Changing a minibinder against a TetR family regulator

Our starting design is a 90-residue helical minibinder, set against a largely helical surface of a TetR family transcriptional regulator from Acidobacteriota.

Target: MAQVSATLSEPRKSPVQARSTASVDAILKATVQVLVRVGKEKLTTTKVAQRAGVSVGTLYQYFPNKAALLRAALVLHVEAIIFEVEQVCVAQRGQPVEQMAEALAKAFLAVKMRDPKTSRALYAVGSDLEGAKIVSKGFARVNGAIVAMLETAPEPLAQELGLMATVLQSTISGVKRQLLESQIPEAEFPSLQRELVRAVRGYVRACVAQDAVLAPQA

Starting binder: MSFSLSKYAKHMAQKGGAAEALAALVVFFYAFGMPKVPKAMKKDFKSVNKKSPKEKEEFKNLVLNMMKSRGVEPTEEQLKDLDKLINGED

A model of the two together, with the target as the first chain:
């Protein structure tokens, strides 16, 4: 029985896409696992290949050296943060602005708190010049998502949305940096999150136009 | 970490199909600074290599638009690499 019909069972998952994507994922997952276990200095392409269950030759077909592995792992980590934050911003459209700010702070911290060992390991990768460029571009993309969310707030906002987004993201990033740089005990994370939420809610509340509806002058 | 490149590519494929998934993979490699995608990926382009010049230009624009939406500008080396990939050149 020959089927040339438009059934999607056969073309739903391209073997070509699955093969390359799966290989990249396996290698990057192994990179993070080795990085957490032995640290940046002791990580080798041989250890990563062994952990990933691939030959060293296969690994080099995708990543020519240790620096490329580490940078790729950092990019994937940053993309994970952006993806989570963008999903939260979409889910918060039309909600009260304090709820938006709270959800944003929680999302940022939840991604980092889900796996603090991975986050700390990749923070060191993000500190060099090439890593900093990756992080900076991620900041700009997140800023755009926050502005798009704030545009839907029902409250009249007295501040420029770009500035509000910058302050929100910078405040949350500063708390994140403290968590990653100063080895704050995990037991303190819920208290710190609570206070960060308090700070961002207070900030956006202060940005609401409180005294009068701004009337058009001309 | 639950997020993966496989999950991202599947998400893009559901919205726009296999071309979007392949483009997302290319953009991933360019975004972390590689002047060329991995050599192992050249066989992933066999379907694209057989397309009309118009369809090849559409794929190129898909990649460039994805880069722009992520705030990334392609380098001259990456533009040459993309052209070679699309056309099946060594």
């Amino acid at each position: 029985m020959a089927q040339v019909s438009a059934t999607l069972s056969e073309p739903r998952k391209s073997p070509v896409q699955a093969r390359s994507t799966a290989s990249v994922d396996a290698i990057l997952k192994a990179t993070v696992q080795v990085l957490v276990r032995v640290g940046k200095e002791k990580l080798t392409t041989t250890k990563v290949a062994q952990r990933a269950g691939v030959s060293v030759g296969t690994l080099y077909q995708y990543f020519p050296n240790k620096a490329a592995l580490l940078r790729a792992a950092l990019v994937l980590h940053v993309e994970a943060i952006i993806f989570e934050v963008e999903q939260v911003c979409v889910a918060q459209r039309g909600q009260p602005v304090e709820q938006m700010a709270e959800a944003l702070a929680k999302a940022f911290l939840a991604v980092k708190m889900r796996d603090p060992k991975t986050s700390r390991a990749l923070y060191a990768v993000g500190s060099d010049l090439e890593g900093a460029k990756i992080v900076s571009k991620g900041f700009a993309r997140v800023n755009g998502a926050i502005v798009a969310m704030l545009e839907t707030a029902p409250e009249p906002l007295a501040q420029e949305l770009g500035l509000m987004a910058t302050v929100l993201q910078s405040t949350i990033s500063g708390v994140k940096r403290q968590l990653l740089e100063s080895q704050i005990p995990e037991a303190e994370f819920p208290s710190l999150q609570r206070e960060l939420v308090r700070a961002v809610r207070g900030y956006v509340r202060a940005c609401v136009a409180q005294d009068a509806v701004l009337a058009p002058q001309a | 970490m639950s997020f993966s490149l496989s999950k991202y590519a599947k998400h893009m494929a559901q919205k726009g199909g296999a071309a979007e998934a392949l483009a997302a993979l290319v953009v991933f490699f360019y975004a972390f600074g590689m002047p060329k995608v991995p050599k192992a990926m050249k066989k992933d382009f066999k379907s694209v290599n057989k397309k009309s010049p118009k369809e090849k230009e559409e794929f190129k624009n898909l990649v460039l638009n994805m880069m722009k939406s992520r705030g990334v500008e392609p380098t001259e080396e990456q533009l040459k690499d993309l052209d070679k990939l699309i056309n099946g050149e060594d």

Near the binder's N-terminus, F3 lies on target L76, E79, A80 and F83, while L5 and S6 hydrogen-bond to target D25. From the second helix, F28, F29 and F32 cover a mostly nonpolar patch that includes target F63, A72, V75 and L76. Binder P38 and A40 rest on target Y62, and binder R70 pairs with target E79. Every structure and effect on binding here is computed, not measured.

1. What affinity change do we expect from F32W with A40V? Prediction: a decrease. The larger ring at binder position 32 leaves target F63, R71 and A72 for a patch around V78, I82 and K137, perhaps because it fits the original site poorly. Binder V40 keeps alanine's partners, though the pairing leaves its effect unknown. The starting design remains the current lead.

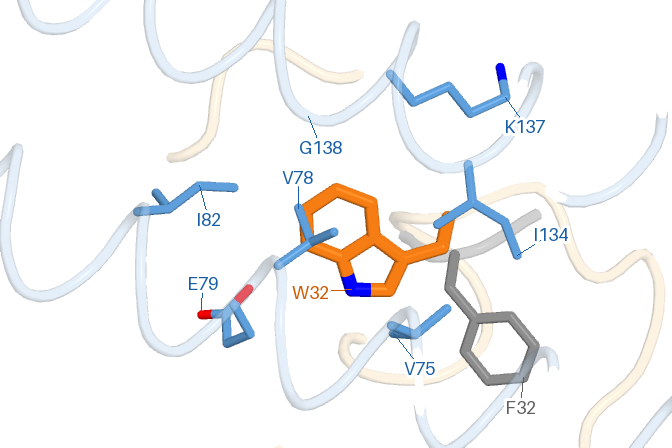
F32W near target V75, V78, I82 and K137, with the old binder laid onto the new pose; old side chains are gray, new ones orange and target residues blue. Dashes in these pictures mark polar contacts in a single prediction; the text counts only contacts that most of the models share.

2. Is F3M with S4T an improvement or a regression? Prediction: an improvement. Binder M3 keeps target L76, E79 and A80 but gives up F83, and T4 settles against target D25, which serine only grazed. The binder shifts, bringing its Y8 onto target L76. A flexible nonpolar chain and an extra methyl group may seat this loop better, but we cannot divide the credit. This mutant becomes the current lead.

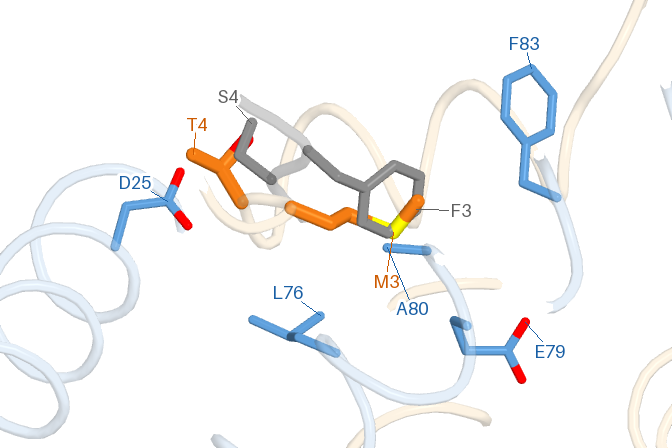
F3M and S4T beside target D25, L76, E79, A80 and F83.

3. Does F28R with S69R improve the fit to the target? Prediction: no, binding worsens greatly. Binder F28 covered target L28, A72, V75 and L76. Arginine keeps only L76 and forms a salt bridge with target E79, while binder R69 finds no lasting partner. The ion pair probably cannot repay the lost nonpolar packing. We keep neither change.

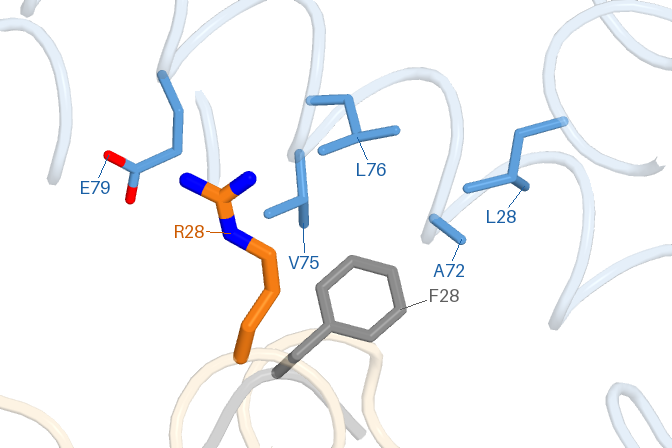
F28R among target L28, A72, V75, L76 and E79.

4. How should affinity respond to M3K with N49Q? Prediction: it falls. Lysine at binder position 3 abandons target L76, E79 and A80 and merely brushes D25. Binder position 49 has no stable contact in either form, which makes the lysine the likelier cause. The current lead stands.

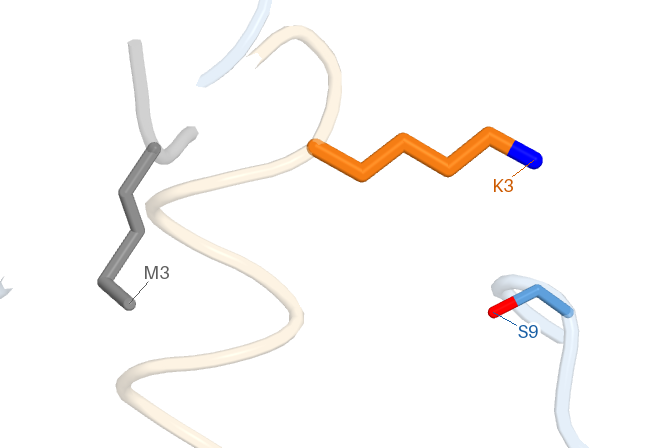
M3K near target S9, with the old binder laid onto the new pose.

5. Is F28V with F32E a step forward or back? Prediction: a large step back. The mutant cannot be placed reliably on the target, so we have no new contacts to read. Shrinking one ring and replacing the other with a charge plausibly strips too much cover from target A72, V75 and their neighbors. Both changes are dropped.

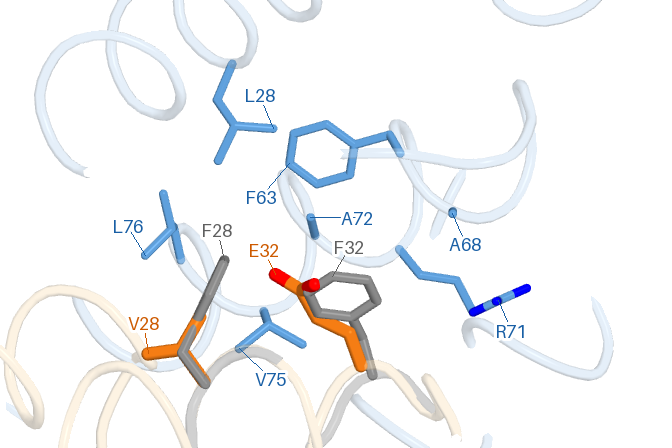
F28V and F32E laid onto the earlier pose, near target F63, A72, V75 and L76.

6. Does L5K with A18V make the surfaces more complementary? Prediction: no, binding is much weaker. Binder L5 lay against target T21 and V24, its backbone bonded to D25. Lysine holds none of these, and binder S6 loses its backbone bond to D25 too. Although binder V18 reaches target Q17, the N-terminal anchor appears to come loose. The current lead is unchanged.

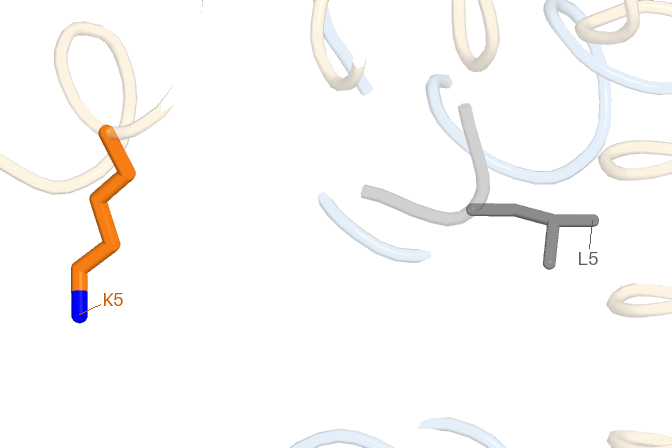
L5K, with the old binder laid onto the new pose and no target residue close enough to draw.

7. What do we expect from M3K alone? Prediction: lower affinity. Lysine again leaves the patch around target L76 and A80, and binder L5 loses its backbone bond to target D25. This change is therefore enough to do harm without N49Q. The site seems to prefer a nonpolar chain, even with target E79 nearby, and we keep methionine.

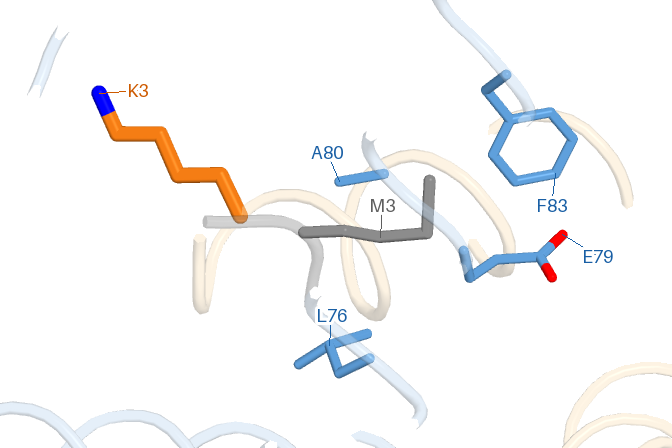
M3K beside target L76, E79, A80 and F83.

8. Does P38Y with M41R advance on the current lead or fall behind? Prediction: it falls behind. Binder P38 and M41 both pressed on target Y62. Neither replacement does, and binder A40 loses that ring as well. A hydrogen bond from binder R41 to the backbone of target S20 seems poor compensation. We discard the pair.

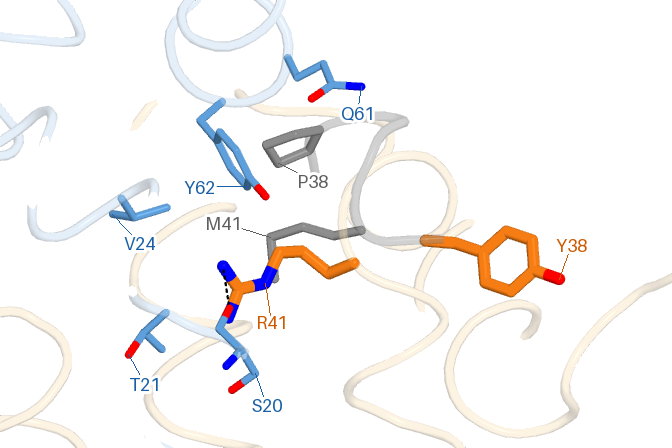
P38Y and M41R near target S20, Q61 and Y62.

9. Does H11R with A19Y improve the interface? Prediction: yes, binding strengthens. Binder R11 lies on target F83 as histidine did, and arginine's flat, charged end can suit an aromatic face. Binder Y19 reaches target E10, whereas alanine had no steady partner. Either change could be responsible, and both enter the current lead.

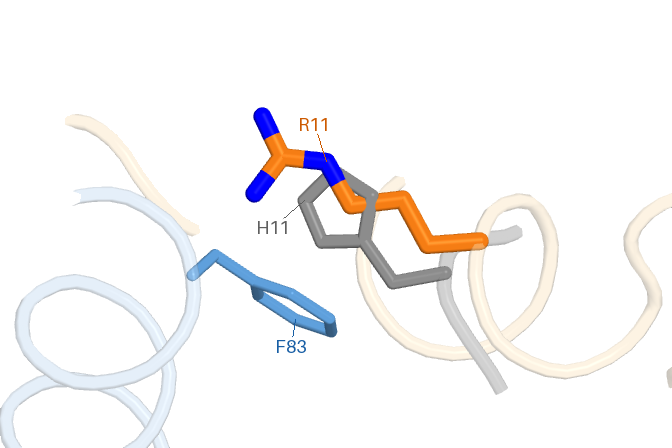
H11R beside target F83.

10. What happens to affinity with R11G and F32W? Prediction: a large decrease. Glycine at binder position 11 surrenders target F83 and may loosen its own helix. Tryptophan again moves toward target V78, I82 and K137, this time hydrogen-bonding to E79, while binder M41 loses target S20 and Y62. The new contacts apparently come at the expense of the overall fit. Neither change stays.

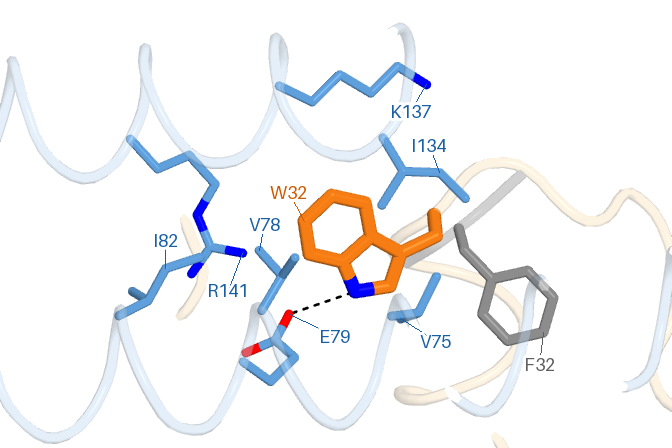
F32W near target V75, E79, I82 and K137, with the old binder laid onto the new pose.

11. Is F32A an improvement or a regression? Prediction: an improvement. Alanine retains target R71 and A72, including the backbone hydrogen bond to R71. The ring's former partners are partly taken over, as binder A31 meets target V75 and binder M34 meets target F63. We can infer that a small residue lets the helix settle, which also fits tryptophan's displacement from this site. This mutant becomes the current lead.

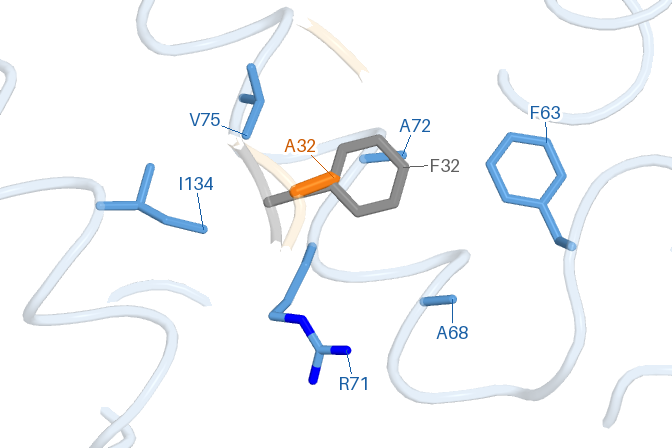
F32A among target F63, A68, R71, A72 and V75.

12. Does R70Y give a better match to the target? Prediction: no, binding is about the same. Tyrosine at binder position 70 still lies against target R141. It removes both the salt bridge to target E79 and the like-charge approach to R141, and these effects may cancel. We keep arginine.

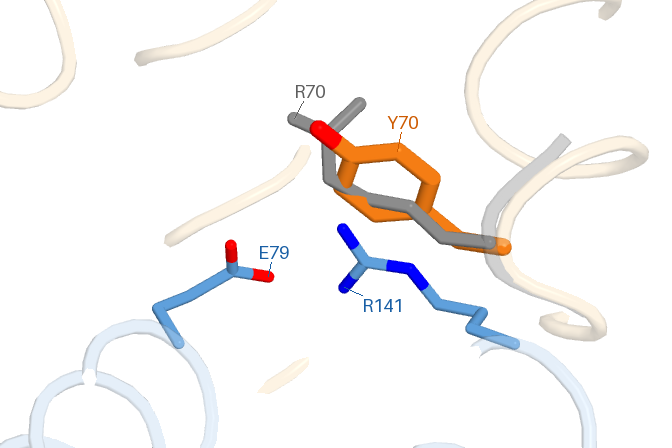
R70Y beside target E79 and R141.

13. What affinity change should L62N bring? Prediction: none to speak of. Neither leucine nor asparagine at this position in the binder's fourth helix holds a target contact, which probably explains the indifference. Leucine stays.

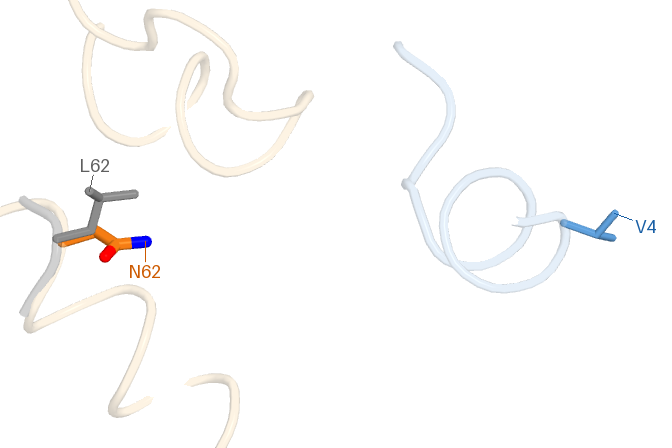
L62N near target V4.

14. Is K39Q a gain or a loss? Prediction: neither; it performs on par. Both side chains at binder position 39 only skim target Q61, so the charge seems to contribute little. The current lead stands.

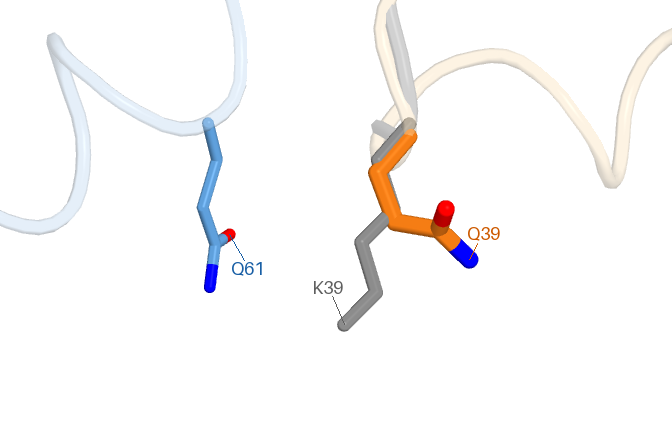
K39Q beside target Q61.

15. Does S2L with K46S improve complementarity? Prediction: no, binding is essentially unchanged. Binder L2 gains a nonpolar contact with target V32, and position 46 stays unengaged. The contacts do not explain why the added packing brings no benefit. Neither change is carried forward.

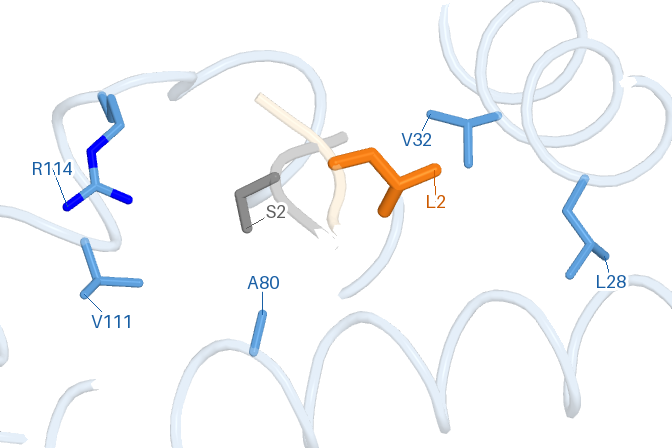
S2L near target L28, V32, A80 and R114.

The best design is mutant 11, which carries F3M, S4T, H11R, A19Y and F32A. It has a confidently modelled interface and is predicted to bind far better than the start.

Final binder: MSMTLSKYAKRMAQKGGAYEALAALVVFFYAAGMPKVPKAMKKDFKSVNKKSPKEKEEFKNLVLNMMKSRGVEPTEEQLKDLDKLINGED

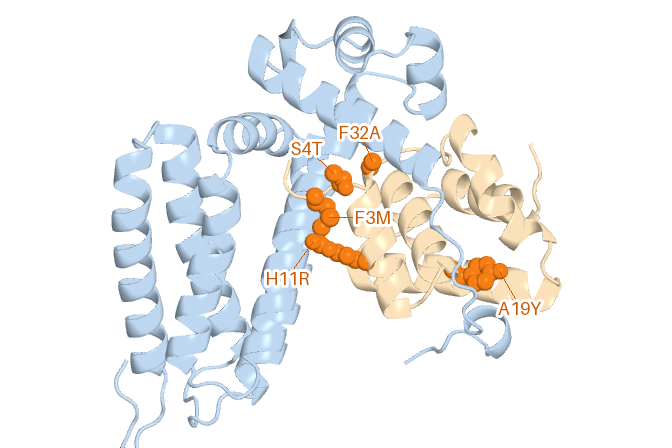
The final complex, with the target pale blue, the binder pale orange and side chains that differ from the start as orange spheres.

What does this target want from a binder? The predictions favor nonpolar side chains at binder positions 3 and 5, with M3 on target A80 and F83 and L5 on target T21 and V24. Between and beside them, binder T4 and S6 engage target D25. In the second helix, they favor F28 over target A72, V75 and L76, with a small alanine at position 32. Binder F29 and M34 cover target F63, and binder P38, A40 and M41 gather around target Y62. Binder R11 and Y19 are favored as a pair, though neither appears among the final model's contacts.

The predictions argue against lysine at binder position 3. With less certainty, since these changes came in pairs, they also disfavor charges at 5, 28, 32 and 41, tryptophan at 32, glycine at 11, valine at 28 and tyrosine at 38. Binder positions 2, 39, 46, 62 and 70 tolerate the substitutions tried. Above all, avoid trading nonpolar packing for a new salt bridge or hydrogen bond, an exchange that accompanies weaker predicted binding here.